A phenylalanine, set on a beta strand between a lysine and an aspartate, was the only aromatic residue in the site considered here, where strands, loops and a helix met. The target was a substrate-binding domain-containing protein from Lactobacillus, possibly one domain of it, and the binder was a nanobody. All structures and outcomes came from computed predictions, and real binding may differ.

Target sequence: MGRKKKIIIIAGAKEDYYPISDRIKGMIRVFNTFDSKFDLRSLSASDSIIAKKIAILQFLKDDKYDAICCTDDITALLAKECADYLGKVPLITGFDGSHLIQSLFPNLISARQHTKEIAELMCDLLLRQINDPSVSLESVYTLPVSLINQN

Starting nanobody: QVQLQESGGGLVQAGGSLRLSCAASEHTSSINAMGWFRQAPGKEREFVAAIIWLVDSPYYADSVKGRFTISRDNAKRTQYLQMSSLKPEDTAVYYCAAATGDIRLSYADDYDYWGQGTQVTVSS

Residues were numbered sequentially along each chain, without an antibody scheme. Each variant was compared with its parent, the best design up to that point.

The first change was aspartate 102 to asparagine, in the nanobody's CDR3. The starting design had no reliable placement on the target, so Asp102 had no assignable partners. The variant was predicted to bind less avidly than the parent and was dropped. It could not be placed either, leaving no contacts to explain the result.

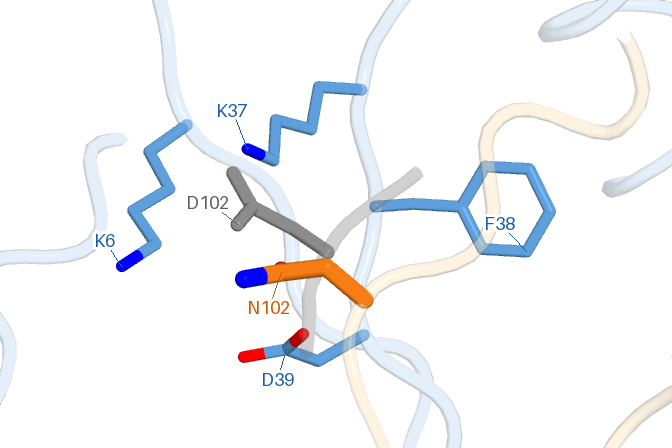
Aspartate 102 to asparagine near target Lys6, Lys37, Phe38 and Asp39, with the old side chain gray, the new one orange and target residues blue. Only one of the repeated predictions is pictured each time, with dashes for its possible hydrogen bonds; the text goes by what most predictions agree on, which may be fewer bonds.

Asparagine 32 to isoleucine altered CDR1 of the same unplaced parent. With this change, predicted binding improved greatly, and the variant became the parent. The nanobody now had a defined position, with Ile32 against Asp39 and Leu40 on the target's strand. Trading a polar amide for a branched hydrocarbon probably gave the loop a surface that could be buried cheaply beside the leucine.

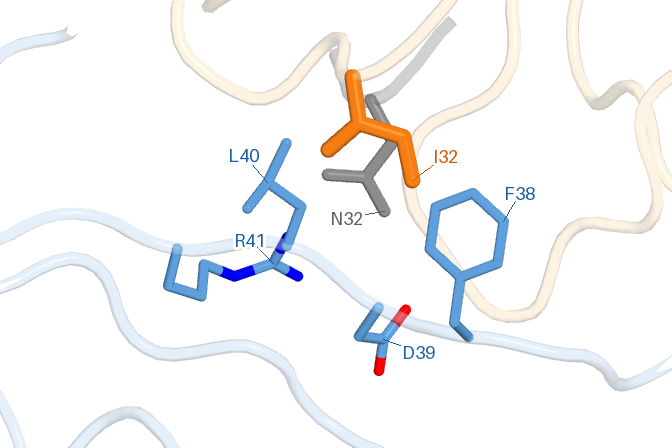
Asparagine 32 to isoleucine beside target Phe38, Asp39, Leu40 and Arg41.

Tryptophan 53 to valine in CDR2 was paired with leucine 105 to isoleucine in CDR3. Trp53 had no consistent partner, while Leu105 rested against Asn32 of the target's helix. The pair seemed to enhance predicted affinity, and both changes were kept. Val53 also made no lasting contact, but Ile105 reached target Phe38 as well as Asn32. Binder Ile32 eased off target Asp39, and binder Leu54 left target Glu15. Added cover for the phenylalanine was a plausible benefit, although removing the tryptophan could also have helped.

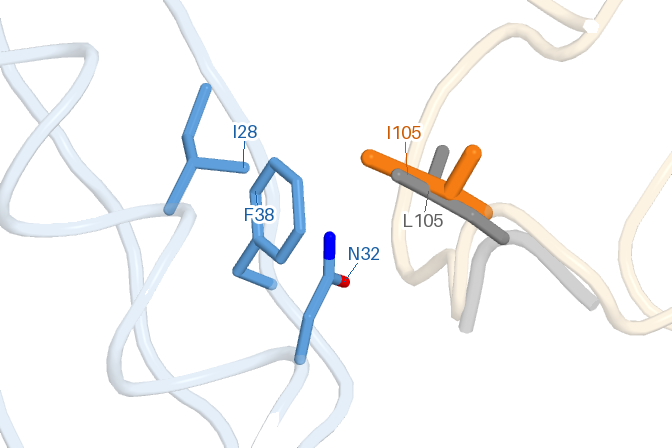
Leucine 105 to isoleucine among target Ile28, Asn32 and Phe38.

Threonine 100 to tryptophan and arginine 104 to lysine both fell in CDR3. Thr100 made a backbone hydrogen bond to target Arg41. Arg104 lay against target Asp35 and Lys37, close to the like charges of Lys4 and Lys37. The modelled interface became weaker, and the parent stayed. Trp100 kept the backbone bond and Lys104 gained a salt bridge to Asp35, but binder Tyr107 no longer leaned on that aspartate. The new ion pair may not have repaid the lost packing, though neither change was isolated.

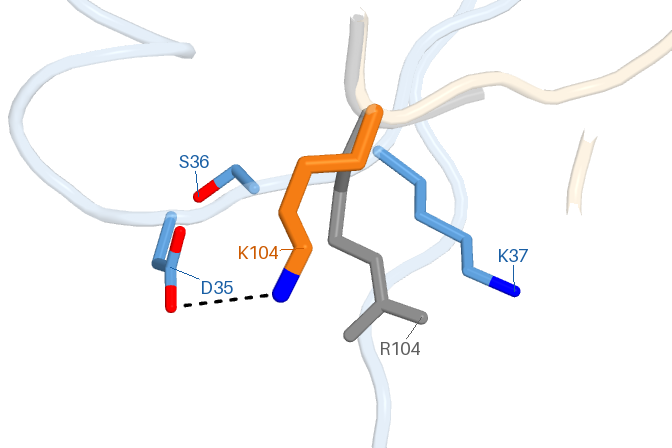
Arginine 104 to lysine beside target Asp35, Ser36 and Lys37.

Isoleucine 103 to tyrosine came with isoleucine 105 to lysine. Both CDR3 isoleucines touched target Phe38; Ile103 also hydrogen-bonded to it main chain to main chain, and Ile105 met target Asn32. This variant was expected to bind far less avidly and was discarded. It had no dependable position on the target. A bulky phenol and a charged amine probably suited the space around the phenylalanine poorly, and either might have been enough.

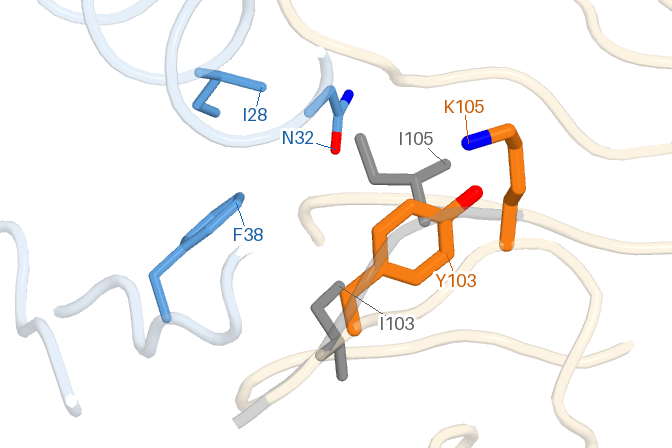
Isoleucine 103 to tyrosine and isoleucine 105 to lysine, with target Ile28, Asn32 and Phe38.

Isoleucine 32 to lysine was combined with valine 55 to arginine. In the parent, Ile32 only grazed the target strand from Phe38 to Arg41, while Val55 in CDR2 sat against Ser21, Ile24 and Lys25 of the helix. Predicted binding was greatly weakened, and neither change was kept. The docking became uncertain, perhaps because long positive side chains had replaced compact hydrophobic ones near target Arg41 and Lys25.

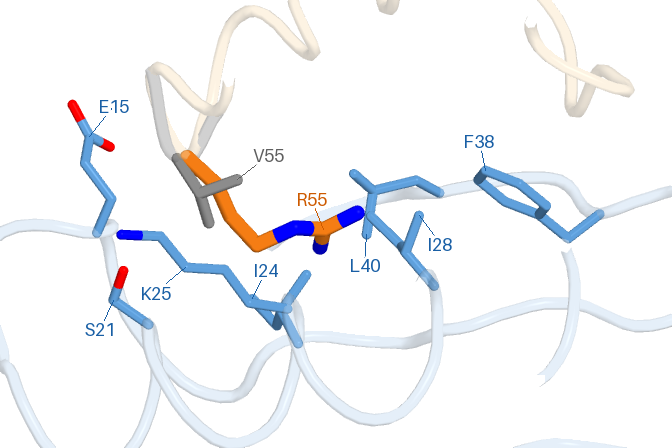
Valine 55 to arginine laid onto the parent's pose, near target Ser21, Ile24, Lys25 and Ile28.

Leucine 54 to methionine changed a CDR2 residue that touched target Leu40 and Ser42. It seemed to leave predicted affinity intact, and the parent was retained. Met54 held both contacts and added target Arg41. A flexible hydrophobic chain apparently did the leucine's job, with no evident profit from its longer reach.

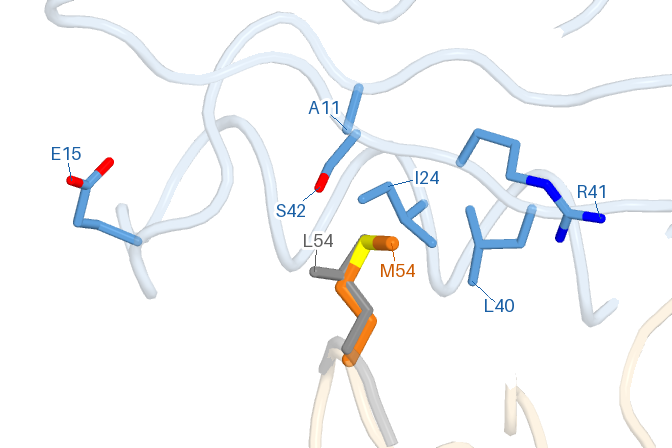
Leucine 54 to methionine beside target Leu40, Arg41 and Ser42.

Serine 30 to phenylalanine in CDR1 accompanied arginine 104 to asparagine. Ser30 had no regular contact, whereas Arg104 lay along target Asp35 and Lys37. The computed interface became weaker, and the pair was set aside. Phe30 found no steady partner. Asn104 hydrogen-bonded to Asp35 but gave up the arginine's packing, while binder Asp110 settled against Lys37. Both variants that replaced Arg104 had lost ground, suggesting that its shape mattered despite nearby positive charges, but each carried a second change.

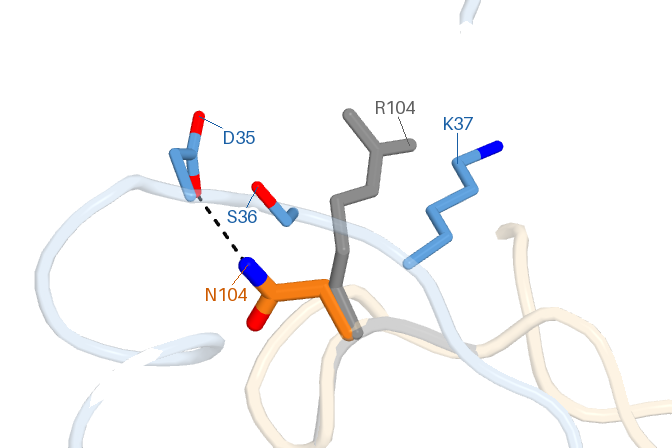
Arginine 104 to asparagine beside target Asp35, Ser36 and Lys37.

Isoleucine 52 to leucine and isoleucine 103 to leucine each moved a methyl branch. Ile52 in CDR2 touched target Ile28, and Ile103 had its backbone bond and packing with target Phe38. The variant was predicted to bind much less avidly and was not kept. Both leucines preserved those contacts, and the only loss was between binder Val55 and target Lys25. That hinted at a shift in CDR2 but hardly explained so large a drop.

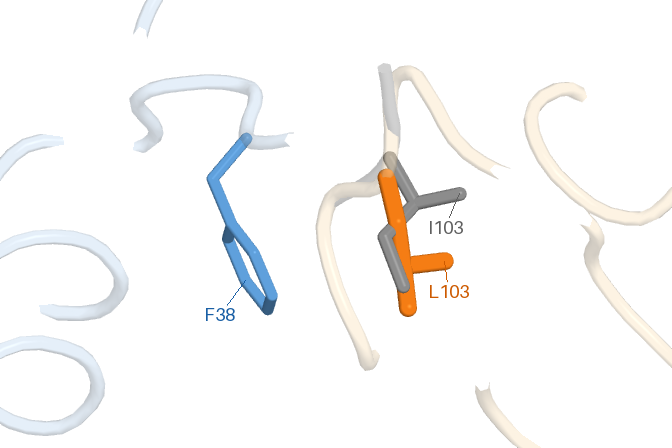
Isoleucine 103 to leucine beside target Phe38.

Leucine 54 to aspartate put a charge on the residue facing target Leu40 and Ser42. When it was introduced, modelled binding was greatly weakened, so the leucine stayed. The nanobody adopted a different pose, with Asp54 against target Lys25. Since methionine had been tolerated, the likely problem was the cost of burying a carboxylate where a hydrophobic chain had fitted.

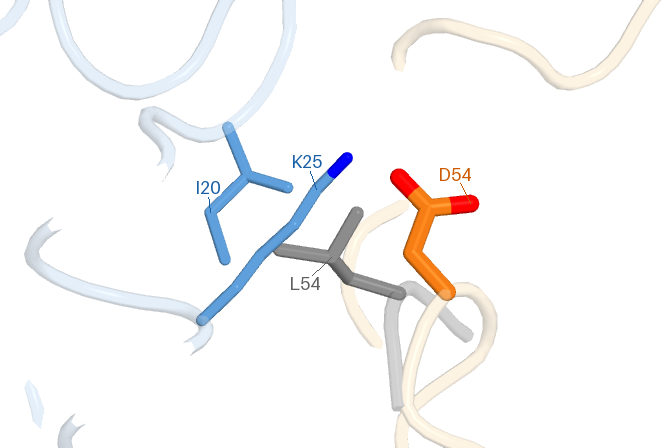
Leucine 54 to aspartate, with the parent laid onto the variant's pose, near target Ile20 and Lys25.

Threonine 100 to tyrosine enlarged the residue whose backbone bonded to target Arg41. Predicted affinity seemed essentially unchanged, and the parent remained. Tyr100 kept that bond and added nothing, as tryptophan had done. The position evidently worked through its main chain, which made Lys104 the likelier, though unproven, liability in the earlier tryptophan variant.

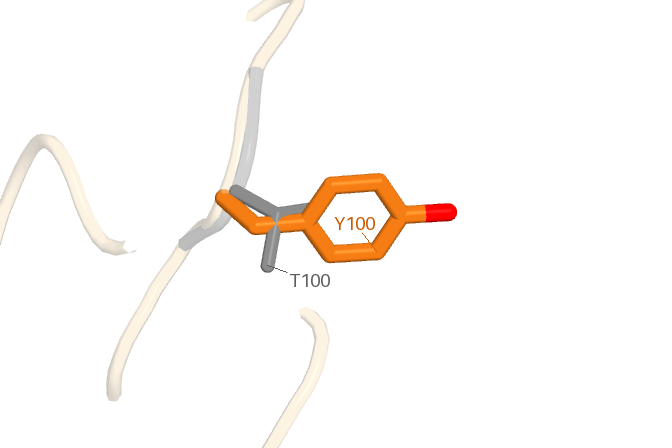
Threonine 100 to tyrosine, with no target residue close enough to be drawn.

Valine 55 to arginine was then paired with tyrosine 107 to arginine. Val55 touched target Ser21, Ile24 and Lys25, and Tyr107 in CDR3 both hydrogen-bonded to target Asp35 and rested on it. The predicted interface became far weaker, and the variant was dropped. No trustworthy pose remained. Arg107 might in principle have paired with the aspartate, but it removed the ring, and Arg55 again brought bulk and charge toward Lys25. Their shares could not be separated.

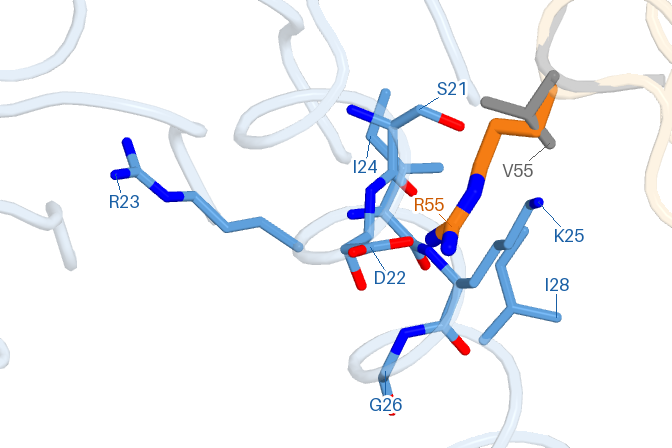
Valine 55 to arginine laid onto the parent's pose, near target Ser21, Ile24, Lys25 and Ile28.

Aspartate 110 to tryptophan replaced a CDR3 residue that formed a salt bridge with target Lys37. The variant was expected to bind far less avidly, and the aspartate was retained. The nanobody could no longer be placed with any certainty. The ion pair was probably important beside this lysine-rich edge, although the indole's bulk might also have distorted the loop.

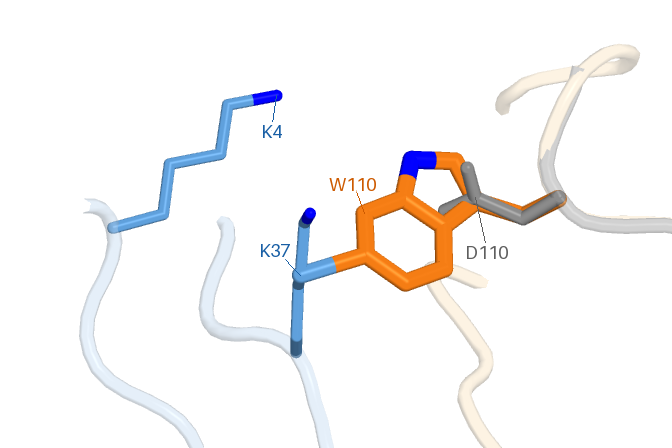
Aspartate 110 to tryptophan near target Lys4 and Lys37.

Glycine 101 to tyrosine was made with isoleucine 103 to threonine. Gly101 only brushed target Phe38 and Asp39, while Ile103 bonded to and lay against Phe38. Predicted binding was sharply weakened, and both were discarded. The placement was again unreliable. A ring may have had no room where CDR3 approached the strand, and threonine offered the phenylalanine less hydrophobic surface.

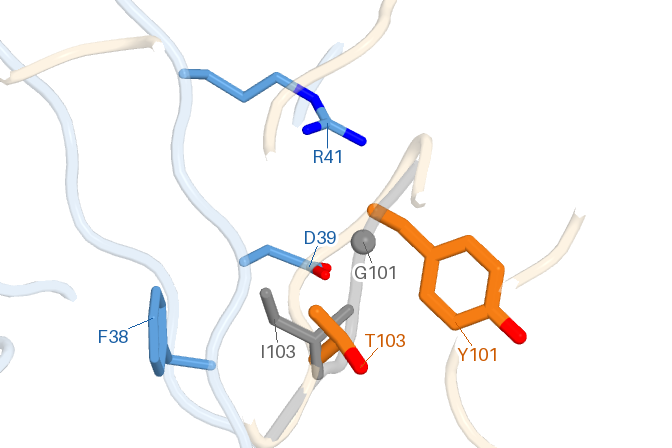
Glycine 101 to tyrosine and isoleucine 103 to threonine laid onto the parent's pose, with target Phe38, Asp39 and Arg41.

Valine 55 to histidine came with aspartate 102 to glutamate. Val55 sat on the target's helix. Asp102 touched target Lys37 and made backbone hydrogen bonds with Phe38 and Asp39, its charge close to that of Asp39. The pair seemed to diminish predicted affinity severely and was not kept. No clear binding position emerged. Glutamate retained the like charge on a longer chain, and histidine may have crowded the helix, as arginine may have done.

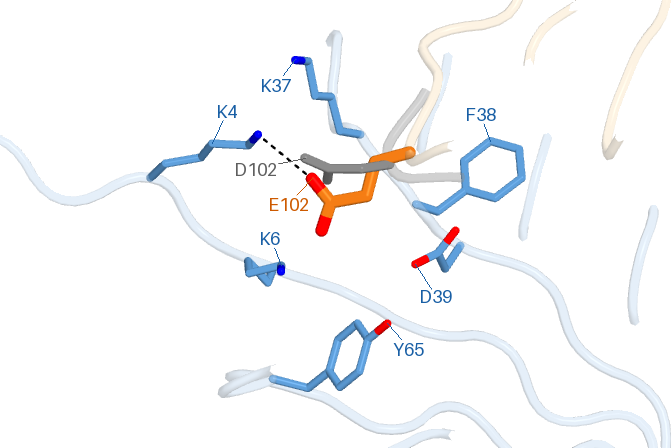
Aspartate 102 to glutamate near target Lys6, Lys37, Phe38 and Asp39.

Aspartate 102 to alanine was combined with isoleucine 103 to leucine, altering neighbors that both bonded to the backbone of target Phe38. The modelled interface became stronger, and this variant became the parent. Ala102 nestled against target Lys6, Lys37, Phe38 and Asp39, though without the aspartate's backbone bonds. Leu103 kept its bond and packing with Phe38, and binder Ile32 regained Asp39. Losing the repulsion from Asp39 may have helped, but asparagine had not helped the unplaced starting design, so small size perhaps mattered too. Neither change could be credited alone. Leu103 was tolerable here, which cast suspicion on Leu52 in the earlier double-leucine variant.

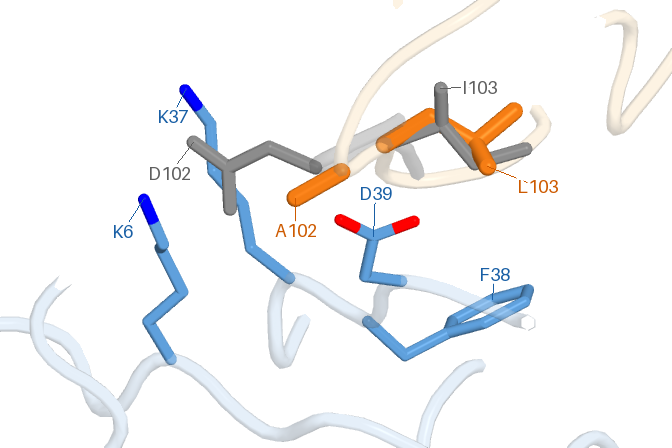
Aspartate 102 to alanine and isoleucine 103 to leucine, with target Lys6, Lys37, Phe38 and Asp39.

Tyrosine 59 to asparagine in CDR2 was paired with leucine 103 to valine. Tyr59 rested on target Ile28, and Leu103 on target Phe38. The variant was predicted to bind far less avidly and was dropped. Asn59 left Ile28 and only skimmed target Asn32. Val103 kept the backbone bond but lost its packing against Phe38, and binder Ile32 lost target Leu40. Both shorter side chains apparently fell short of their hydrophobic partners.

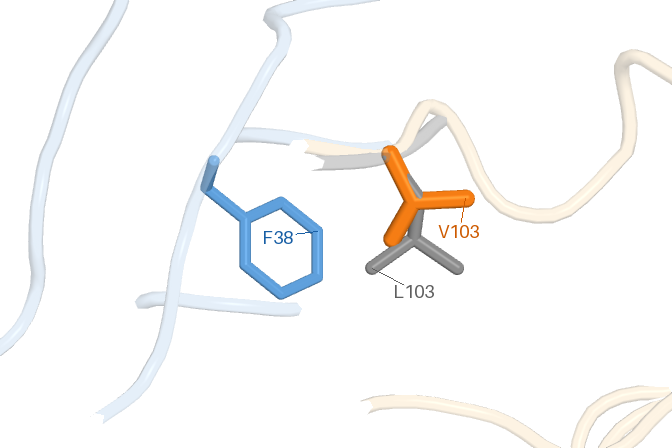
Leucine 103 to valine beside target Phe38.

The best design overall carried asparagine 32 to isoleucine, tryptophan 53 to valine, aspartate 102 to alanine, isoleucine 103 to leucine and leucine 105 to isoleucine. It had a confidently modelled interface and was predicted to bind far better than the start.

Final nanobody: QVQLQESGGGLVQAGGSLRLSCAASEHTSSIIAMGWFRQAPGKEREFVAAIIVLVDSPYYADSVKGRFTISRDNAKRTQYLQMSSLKPEDTAVYYCAAATGALRISYADDYDYWGQGTQVTVSS

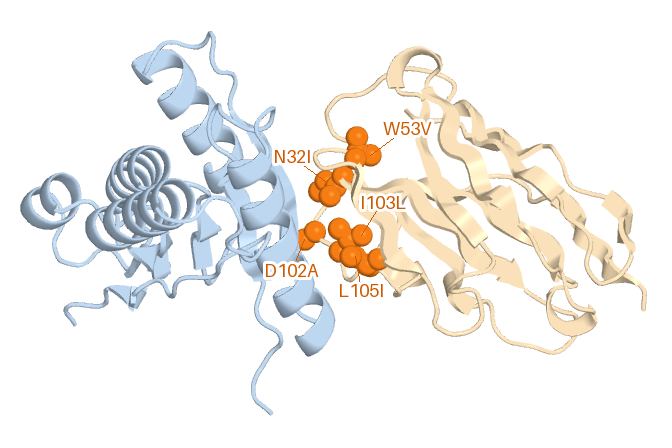
The whole final complex, with the target pale blue, the nanobody pale orange and the side chains that differ from the start as orange spheres.

The predictions favored a binder that followed the target's strand with backbone hydrogen bonds, from position 103 to Phe38 and from 100 to Arg41, and covered the nearby hydrophobic residues. Around Phe38 they favored alanine at binder position 102, leucine or isoleucine at 103 and isoleucine at 105. Target Leu40 was best met by Ile32 and by leucine or methionine at 54, and the helix by Ile52, Val55 and Tyr59, with Ser57 touching target Lys25. At the polar edge, they favored keeping binder Arg104 and Tyr107 against target Asp35, and Asp110 paired with target Lys37. Position 100 accepted a large ring without gain.

The clearest things to avoid, each tested alone, were an acid at binder position 54 and the replacement of Asp110 with a bulky neutral residue. With less certainty, because the changes came in pairs, the predictions also disfavored positive charge at 32 or 105, larger polar residues at 55, bulk at 101, leucine at 52, and shorter side chains at 59 and 103.